# Fitting a nanobody to the charged and greasy surface of GrpE

How can one binder satisfy a surface where charged side chains sit right beside greasy ones? Covering nonpolar groups is usually favorable, but covering a charge or a backbone amide strips away water that a polar partner must replace. This site on GrpE, a protein from Betaproteobacteria, presents both problems to a 115-residue nanobody.

All structures and binding effects here are computed rather than measured, and they may be mistaken.

Target sequence: MRAKAETENVRRRAREDVQKAHKFAIENFAENLLPVLDSLEAALAHSSNDLEKVREGIEITLRQLTGAFEKGRIVEVNPVGEKFDPHVHQAISIVPADQEPNTVVKVLQKGYVIAGRMLRPALVTVAAPT

Starting nanobody: QVQLVESGGALVQPGGSLRLSCAASGFISDSSVIRWYRQAPGKEREWVAGMYADIGHTSYEDSVKGRFTISRDDARNTVYLQMNSLKPEDTAVYYCNVQRFGDYWGQGTQVTVSS

Backbone model:
Amino acid sequence: MRAKAETENVRRRAREDVQKAHKFAIENFAENLLPVLDSLEAALAHSSNDLEKVREGIEITLRQLTGAFEKGRIVEVNPVGEKFDPHVHQAISIVPADQEPNTVVKVLQKGYVIAGRMLRPALVTVAAPT
Amino acid sequence: QVQLVESGGALVQPGGSLRLSCAASGFISDSSVIRWYRQAPGKEREWVAGMYADIGHTSYEDSVKGRFTISRDDARNTVYLQMNSLKPEDTAVYYCNVQRFGDYWGQGTQVTVSS
């Protein structure tokens, strides 16, 4: 009787804790993204035909965004010049190149990992076999 | 921001062993991609080994596989390259690289394999 009731109370509390964790799971990451949002809004509020200033604003905003990803412990996969590795890369074409066969020649889209899981592989071109 | 300093390069005879170290001044986390590169005189810098600590994955260039081992000591914030069965063609400046939304490089350490 008491063991059954205590087990059900522990299970109930665990469910409540999981629901709360889901609700606020992104709080720290969202806070780190607020400067990115502020920078984008400031850039749009400026009326400028100066492409250099627009580029500068984009670069600042990008640094803020990648900073937020870094604080979120997101791993970037940008494997130029590495041996092709199907665990973390996806080849979309094989190209003639001066590099050794199966070397990553170009990264078309960077890959990302979080918490030991692949969010997406790096999309790459790979040097042709000899 | 991460600053990297390689050490352990030396002159060794063929068949010898060396362990290179790469000390980091900034945080190296499981969320970093760690690599070793080398550059022989008159040649382009080439990738040697890589480590994706977050997923427990290592990879090696074909000519060094089975001879070289990349590893990390979290307590010392240090990356290693253990090099065994060294050959004259392994002679190069060896560079440590950490990738974290951009690349951080050390200044390199010279390895010379000569009889």

Numbering runs sequentially along each chain, with no antibody scheme. Each candidate is compared with its parent, the best design up to that point.

In the starting model, the binder's CDR3 loop sets Phe101 against target Thr66, Phe69, Glu70, Ile74, Glu76 and Tyr112, while its Arg100 pairs with Glu70. In CDR1, binder Arg35 forms a salt bridge with target Glu82. CDR2 lies across the target's Val75, Val77, Val88 and Val113.

## The acidic loop and its surroundings

After S59R, does binding to the target go down? No, it is predicted to go up, and this candidate becomes the parent. Ser59 in CDR2 only grazes target Asp85, whereas arginine rests against it and forms a salt bridge with target Glu82. A long, positive side chain plausibly suits this acidic loop. Elsewhere, binder Asp30 gains a salt bridge with target Arg73, though CDR2 gives up some contacts, including the hydrogen bond from its Tyr52 to Glu82.

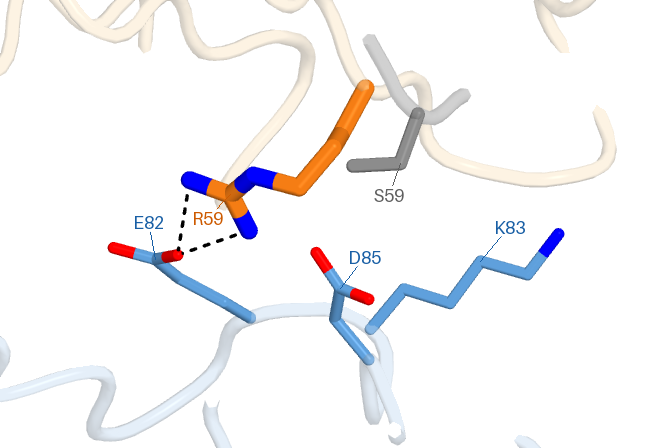
S59R beside target Glu82, Lys83 and Asp85, with the old side chain in gray, the new one in orange and target residues in blue. In every panel, a dashed line is a polar contact in that particular model; the description keeps to bonds found in a majority of the models.

Say we engineer S29R/S31A/Y52F into the binder: gain, loss or no real change? A large predicted loss. In the parent, Ser29 has no steady partner, Ser31 skims the target around Arg73, and Tyr52 leans on target Val88. The candidate has no reliable modelled pose, so contacts cannot explain the result. Removing two hydroxyls or adding a positive charge could each contribute.

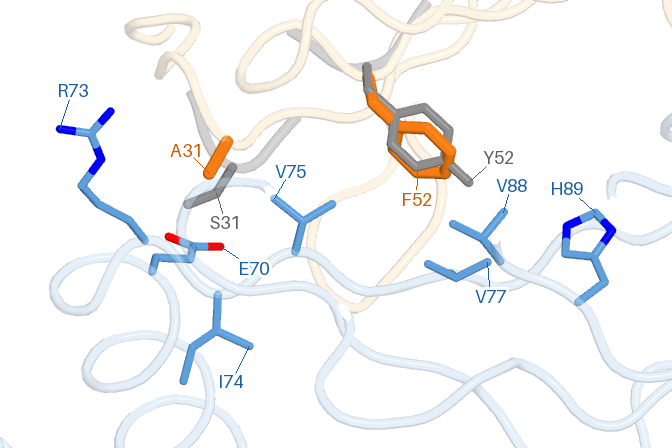
Y52F and S31A, with target residues including Arg73, Val75, Val77 and Val88.

Would S29N/R59Y/Q99H strengthen the binder's grip? No, predicted binding stays roughly where it was, and the parent is kept. Binder Asn29 gains a hydrogen bond to target Glu70, and Tyr59 replaces the salt bridge to target Glu82 with a hydrogen bond. At binder position 99, histidine bonds to target Glu76 where glutamine bonded to the Asn78 backbone. These polar exchanges may roughly cancel.

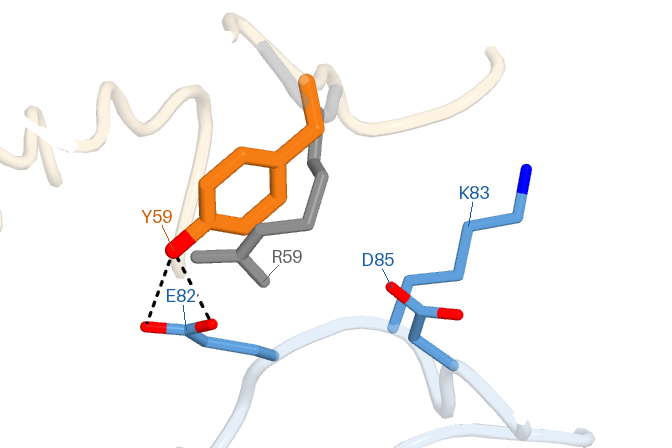
R59Y beside target Glu82, Lys83 and Asp85.

Where does S31D/R35S/Y52W stand relative to the parent? Far behind in predicted binding, with no dependable placement on the target. Serine cannot reproduce the salt bridge from binder Arg35 to target Glu82. The candidate also puts an acid near target Glu70 and a larger ring where its tyrosine met target Val88, so the blame cannot be assigned.

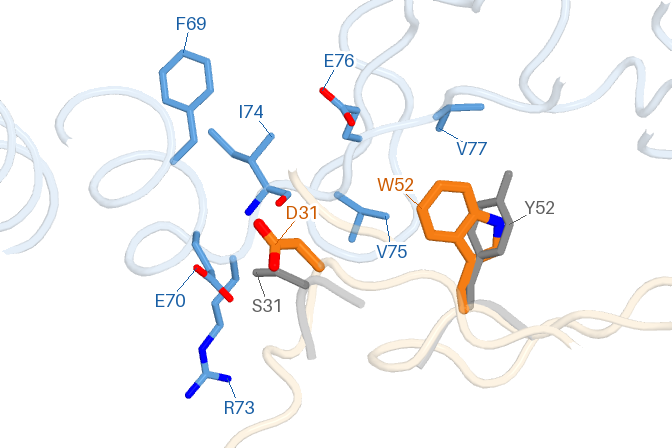
Y52W and S31D laid onto the parent's pose, near target Glu70, Arg73, Val75 and Val77.

## The helix and the CDR3 loop

Is R35N/R59K/F101W bad news for binding? Yes, the prediction is much worse. The parent holds target Glu82 with both Arg35 and Arg59, and this candidate neutralizes one and shortens the other. It also enlarges the ring lying against target Phe69 and Tyr112. Either the charge pairing or the fit could suffer, but no trustworthy pose emerges to show which.

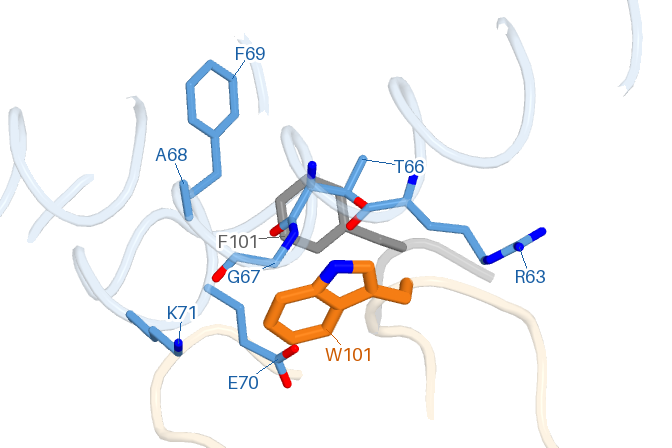
F101W laid onto the parent's pose, beside target Thr66, Phe69 and Glu70.

Does binding drop after S31K/Y52N/R100S? Yes, it is predicted to drop sharply. Serine cannot keep binder Arg100's salt bridge with target Glu70, asparagine lacks the ring that covered target Val88, and lysine brings a positive charge near target Arg73. These are only suspects, since the candidate's placement is uncertain.

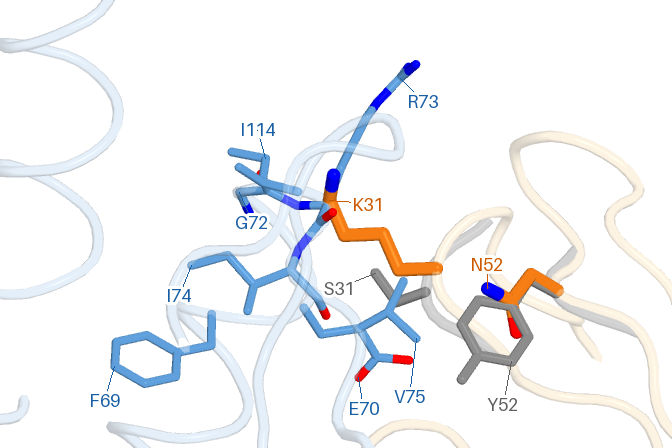
Y52N and S31K laid onto the parent's pose, near target Glu70, Arg73, Ile74 and Val75.

Suppose the binder carries S29N/R100K/F101R: does it gain, lose or hold steady? It loses predicted binding, and its pose is unresolved. Lysine preserves the charge at binder position 100, and S29N has already appeared in a level candidate. That casts suspicion on F101R, which puts a charge where a ring met target Phe69, Ile74 and Tyr112, although its effect is not isolated.

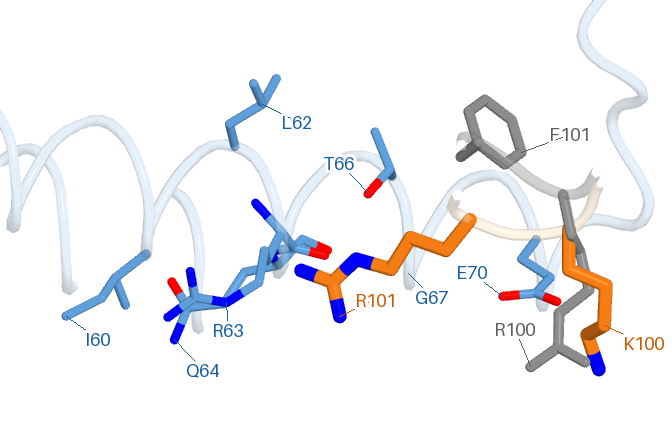
F101R and R100K laid onto the parent's pose, near target Arg63, Thr66 and Glu70.

## The strands and their neighbors

Would V33N/D54Y/Q99N tighten the hold on GrpE? Yes, it strengthens predicted binding, and all three substitutions join S59R in the parent. Binder Asp54 made only glancing contacts, but tyrosine lies against target Val77, Val88 and Val113, a sensible setting for an aromatic ring. Binder Asn33 turns a faint touch into a hydrogen bond with the backbone of target Glu76. Binder Asn99 also bonds to Glu76, replacing glutamine's bond to target Asn78.

Nearby, binder Arg35 takes up the Asn78 backbone, and binder Tyr52 leaves Val88 to bond with target Glu82. Better nonpolar coverage and better polar pairing may both contribute.

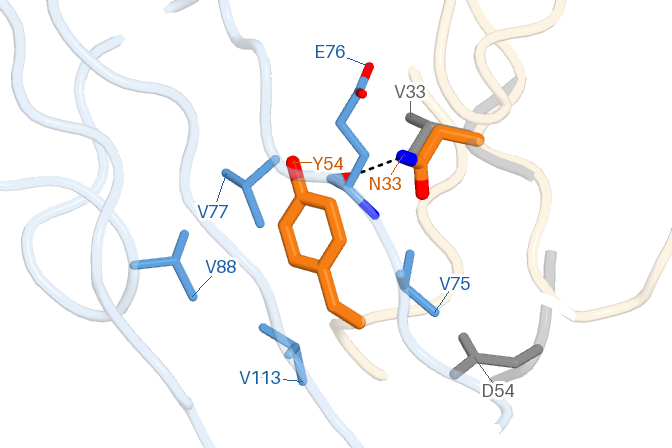
D54Y and V33N, with the old binder laid onto the new pose, beside target Glu76, Val77, Val88 and Val113.

How does F101W alone compare with this parent? It falls far behind in computed binding. Tryptophan keeps most of phenylalanine's neighbors and even adds a hydrogen bond to the backbone of target Ile74, but loses contact with target Glu76. Binder Tyr37 also loses its bond to the target's Val80 backbone, binder Ala53 comes off target Val75, and binder Asp62 approaches the like charge of target Glu100. The larger ring seems to shift the whole nanobody, at a cost that the new bond does not repay.

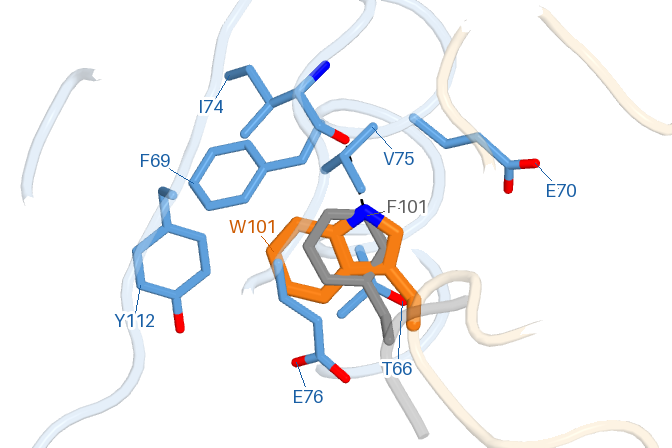
F101W among target Thr66, Phe69, Glu70, Ile74, Glu76 and Tyr112.

Does I55P spell trouble for binding? No, the prediction is neither better nor worse, and the parent stays. Binder Ile55 only brushes target Asp85, and proline has no lasting contact, so there appears to be little to lose here. The bond from binder Tyr37 to target Val80 disappears again, which suggests that its loss alone does not explain the previous result.

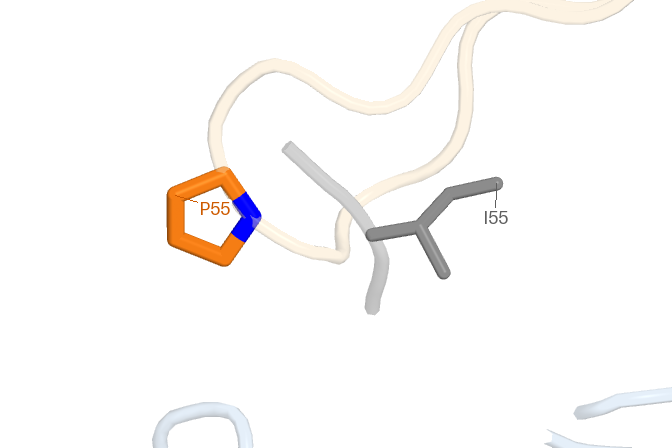
I55P, with the old binder laid onto the new pose and no target residue close enough to draw.

## The CDR1 and CDR2 flanks

With S29T/D30E/R59E, does binding go down? Yes, steeply in the prediction, and no convincing complex forms. The parent's Arg59 now bonds to the backbone of target Lys83 and rests on Asp85. Glutamate there would face an acidic loop, making repulsion a likely cause. Binder positions 29 and 30 have little contact in the parent, but their substitutions cannot be cleared.

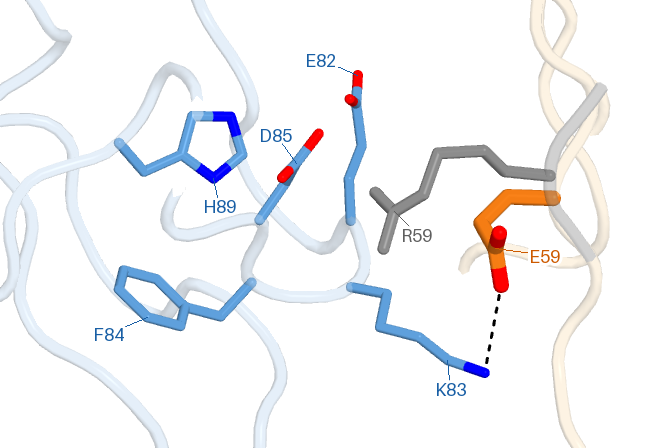
R59E beside target Glu82, Lys83 and Asp85.

Say we build in S31G/N33F/R59P: is that a gain, a loss or neither? A heavy predicted loss, without a settled pose. Phenylalanine cannot make binder Asn33's side-chain hydrogen bond, and proline cannot match Arg59's reach to the target loop. Glycine and proline may also disturb the binder's own backbone, one by loosening it and the other by constraining it.

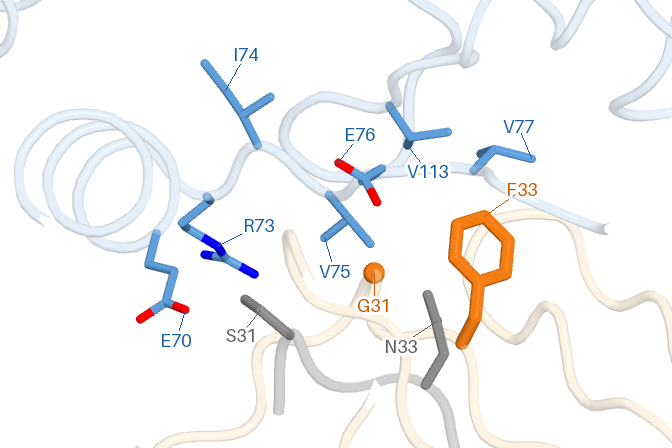
N33F and S31G, with target residues including Arg73, Val75 and Glu76.

Would S31T/A53P/I55F make the grip firmer? Yes, modelled binding improves, and this candidate becomes the parent. Where serine only skimmed the surface, binder Thr31 nestles against target Arg73 and Val75. Binder Pro53 keeps alanine's contact with Val75 and may stiffen CDR2, while Phe55 reaches target Gly116. A closer fit around the valines is a reasonable explanation, though no single substitution can take the credit.

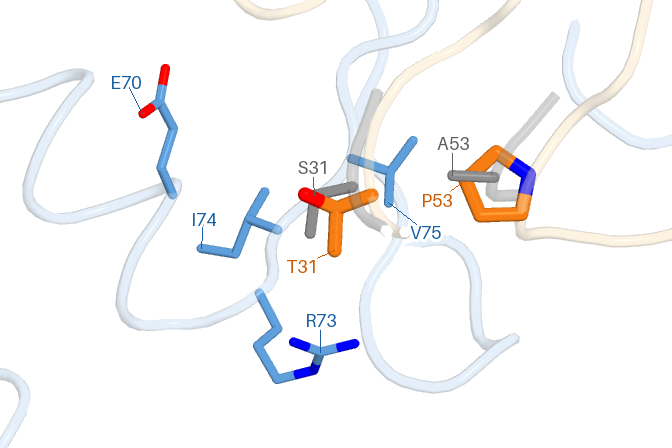
S31T and A53P beside target Glu70, Arg73, Ile74 and Val75.

## The polar middle of the site

Where does N99K place the binder relative to its parent? Far behind in predicted binding. Binder Asn99 hydrogen-bonds to target Glu76, so lysine might look like a route to a salt bridge, yet the candidate finds no reliable pose. Glutamine, histidine and asparagine all make hydrogen bonds from this position in other models. It may suit a largely neutral polar group better than a long, charged one.

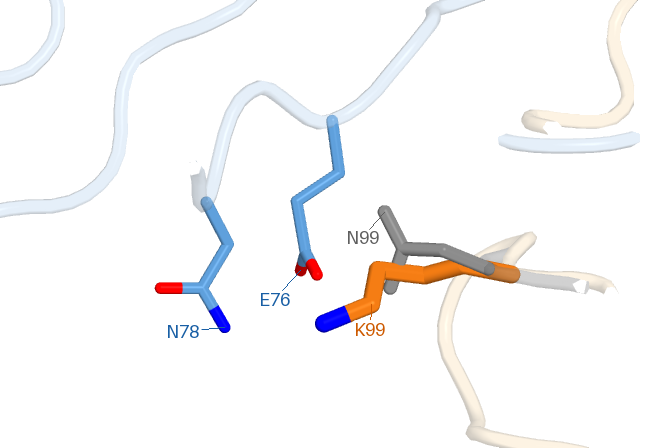
N99K beside target Glu76 and Asn78.

Is R35E bad news for the interaction? Yes, expected binding is far weaker, and the binder's placement becomes uncertain. Its Arg35 both donates a hydrogen bond to the backbone of target Asn78 and pairs with target Glu82. Glutamate can do neither and probably repels Glu82. As a lone substitution, it shows that this position matters to the prediction.

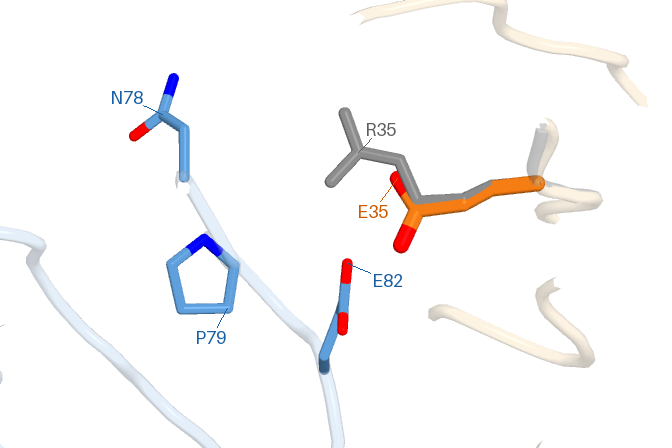
R35E laid onto the parent's pose, beside target Asn78, Pro79 and Glu82.

## The valine patch and its rim

Does binding decline after D30V/P53L/Y54F? Yes, the predicted decline is large. Valine removes the charge that pairs binder Asp30 with target Arg73, leucine adds bulk where proline met target Val75, and phenylalanine keeps the ring of binder Tyr54 without its hydroxyl. With three changes and no credible pose, this does not establish that the hydroxyl is needed.

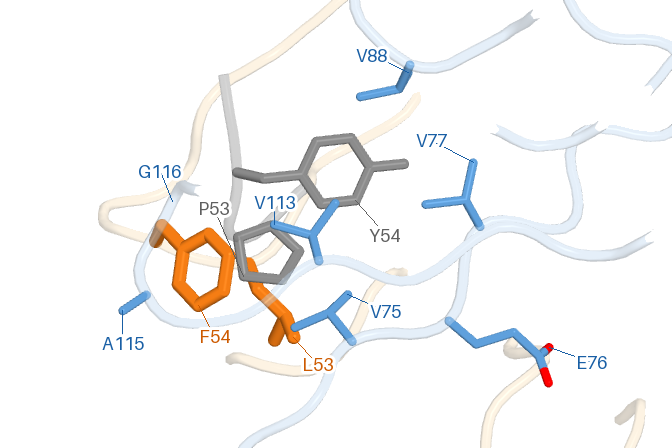
Y54F and P53L laid onto the parent's pose, against target Val75, Val77, Val88 and Val113.

If we introduce F55L, is there a gain, a loss or no real change? No real change in predicted binding, so the parent keeps Phe55. Leucine gives up the contact with target Gly116 and only grazes target Asp85. Together with I55P, this suggests a tolerant position, and hints that the earlier gain from S31T/A53P/I55F owes little to the aromatic ring.

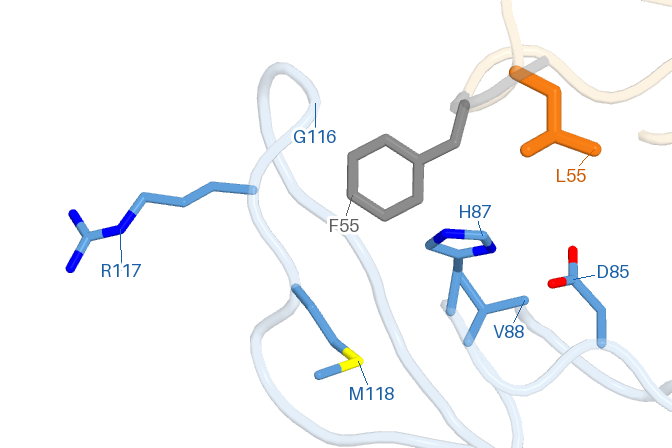
F55L, with target residues including Asp85, His87 and Gly116.

Would D30I/Y54S/R59S help the binder hold on? No, it greatly weakens the predicted grip, and no dependable pose remains. In the parent, Asp30 and Arg59 form salt bridges with target Arg73 and Asp85 respectively, while Tyr54 covers the target's valines. The replacements lack both charges and the ring, so several parts of the interface probably suffer together.

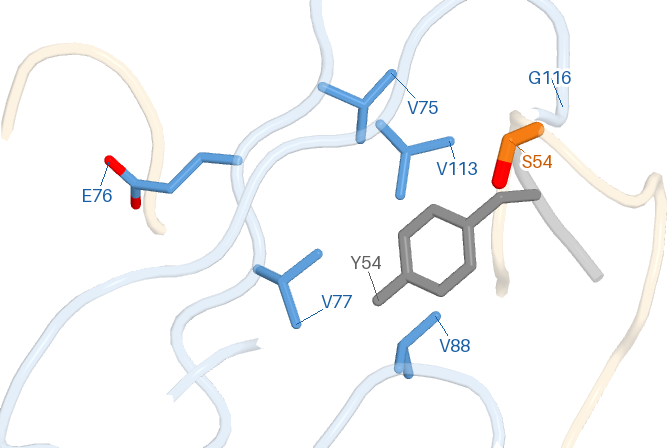
Y54S laid onto the parent's pose, against target Val75, Val77, Val88 and Val113.

## The whole interface

Which design comes out best? It is the one carrying S31T/V33N/A53P/D54Y/I55F/S59R/Q99N. Its predicted binding is far better than that of the starting nanobody, although confidence in the modelled interface is only moderate.

Its sequence: QVQLVESGGALVQPGGSLRLSCAASGFISDTSNIRWYRQAPGKEREWVAGMYPYFGHTRYEDSVKGRFTISRDDARNTVYLQMNSLKPEDTAVYYCNVNRFGDYWGQGTQVTVSS

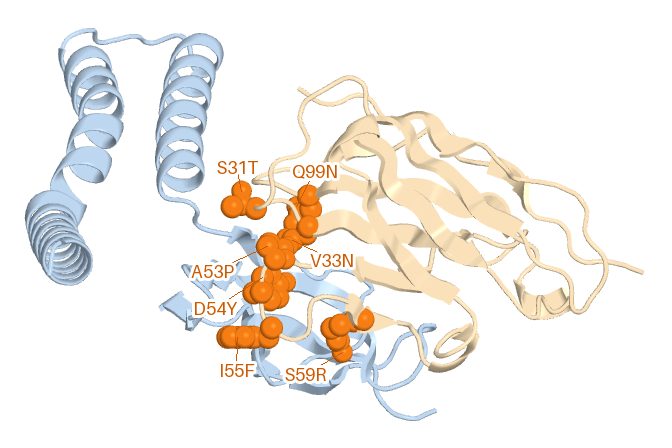
The whole final complex, with the target in pale blue, the binder in pale orange and side chains that differ from the start as orange spheres.

What does this target want from a binder? The predictions favor aromatic rings in two places: binder Phe101 against the target helix and Tyr112, and binder Tyr54 over the valine patch. They favor positive, hydrogen-bond-donating side chains toward the acidic loop, where binder Arg35 and Arg59 meet target Glu82, Asp85 and nearby backbone, supported by binder Tyr52. Between these regions, short neutral amides at binder positions 33 and 99 suit target Glu76.

Around that core, the best model pairs binder Asp30 with target Arg73 and binder Arg100 with target Glu70, and fits the compact Thr31 and Pro53 against target Val75. These positions, like 33, 52 and 54, change only in combinations, so their individual importance is less certain. Binder position 55 appears to allow some variety.

The predictions argue against acids facing the acidic loop, lysine at binder position 99, tryptophan at 101, and combinations that strip away the salt bridges or aromatic rings. On this surface, an added charge or a larger ring appears to help only where its size and reach also fit.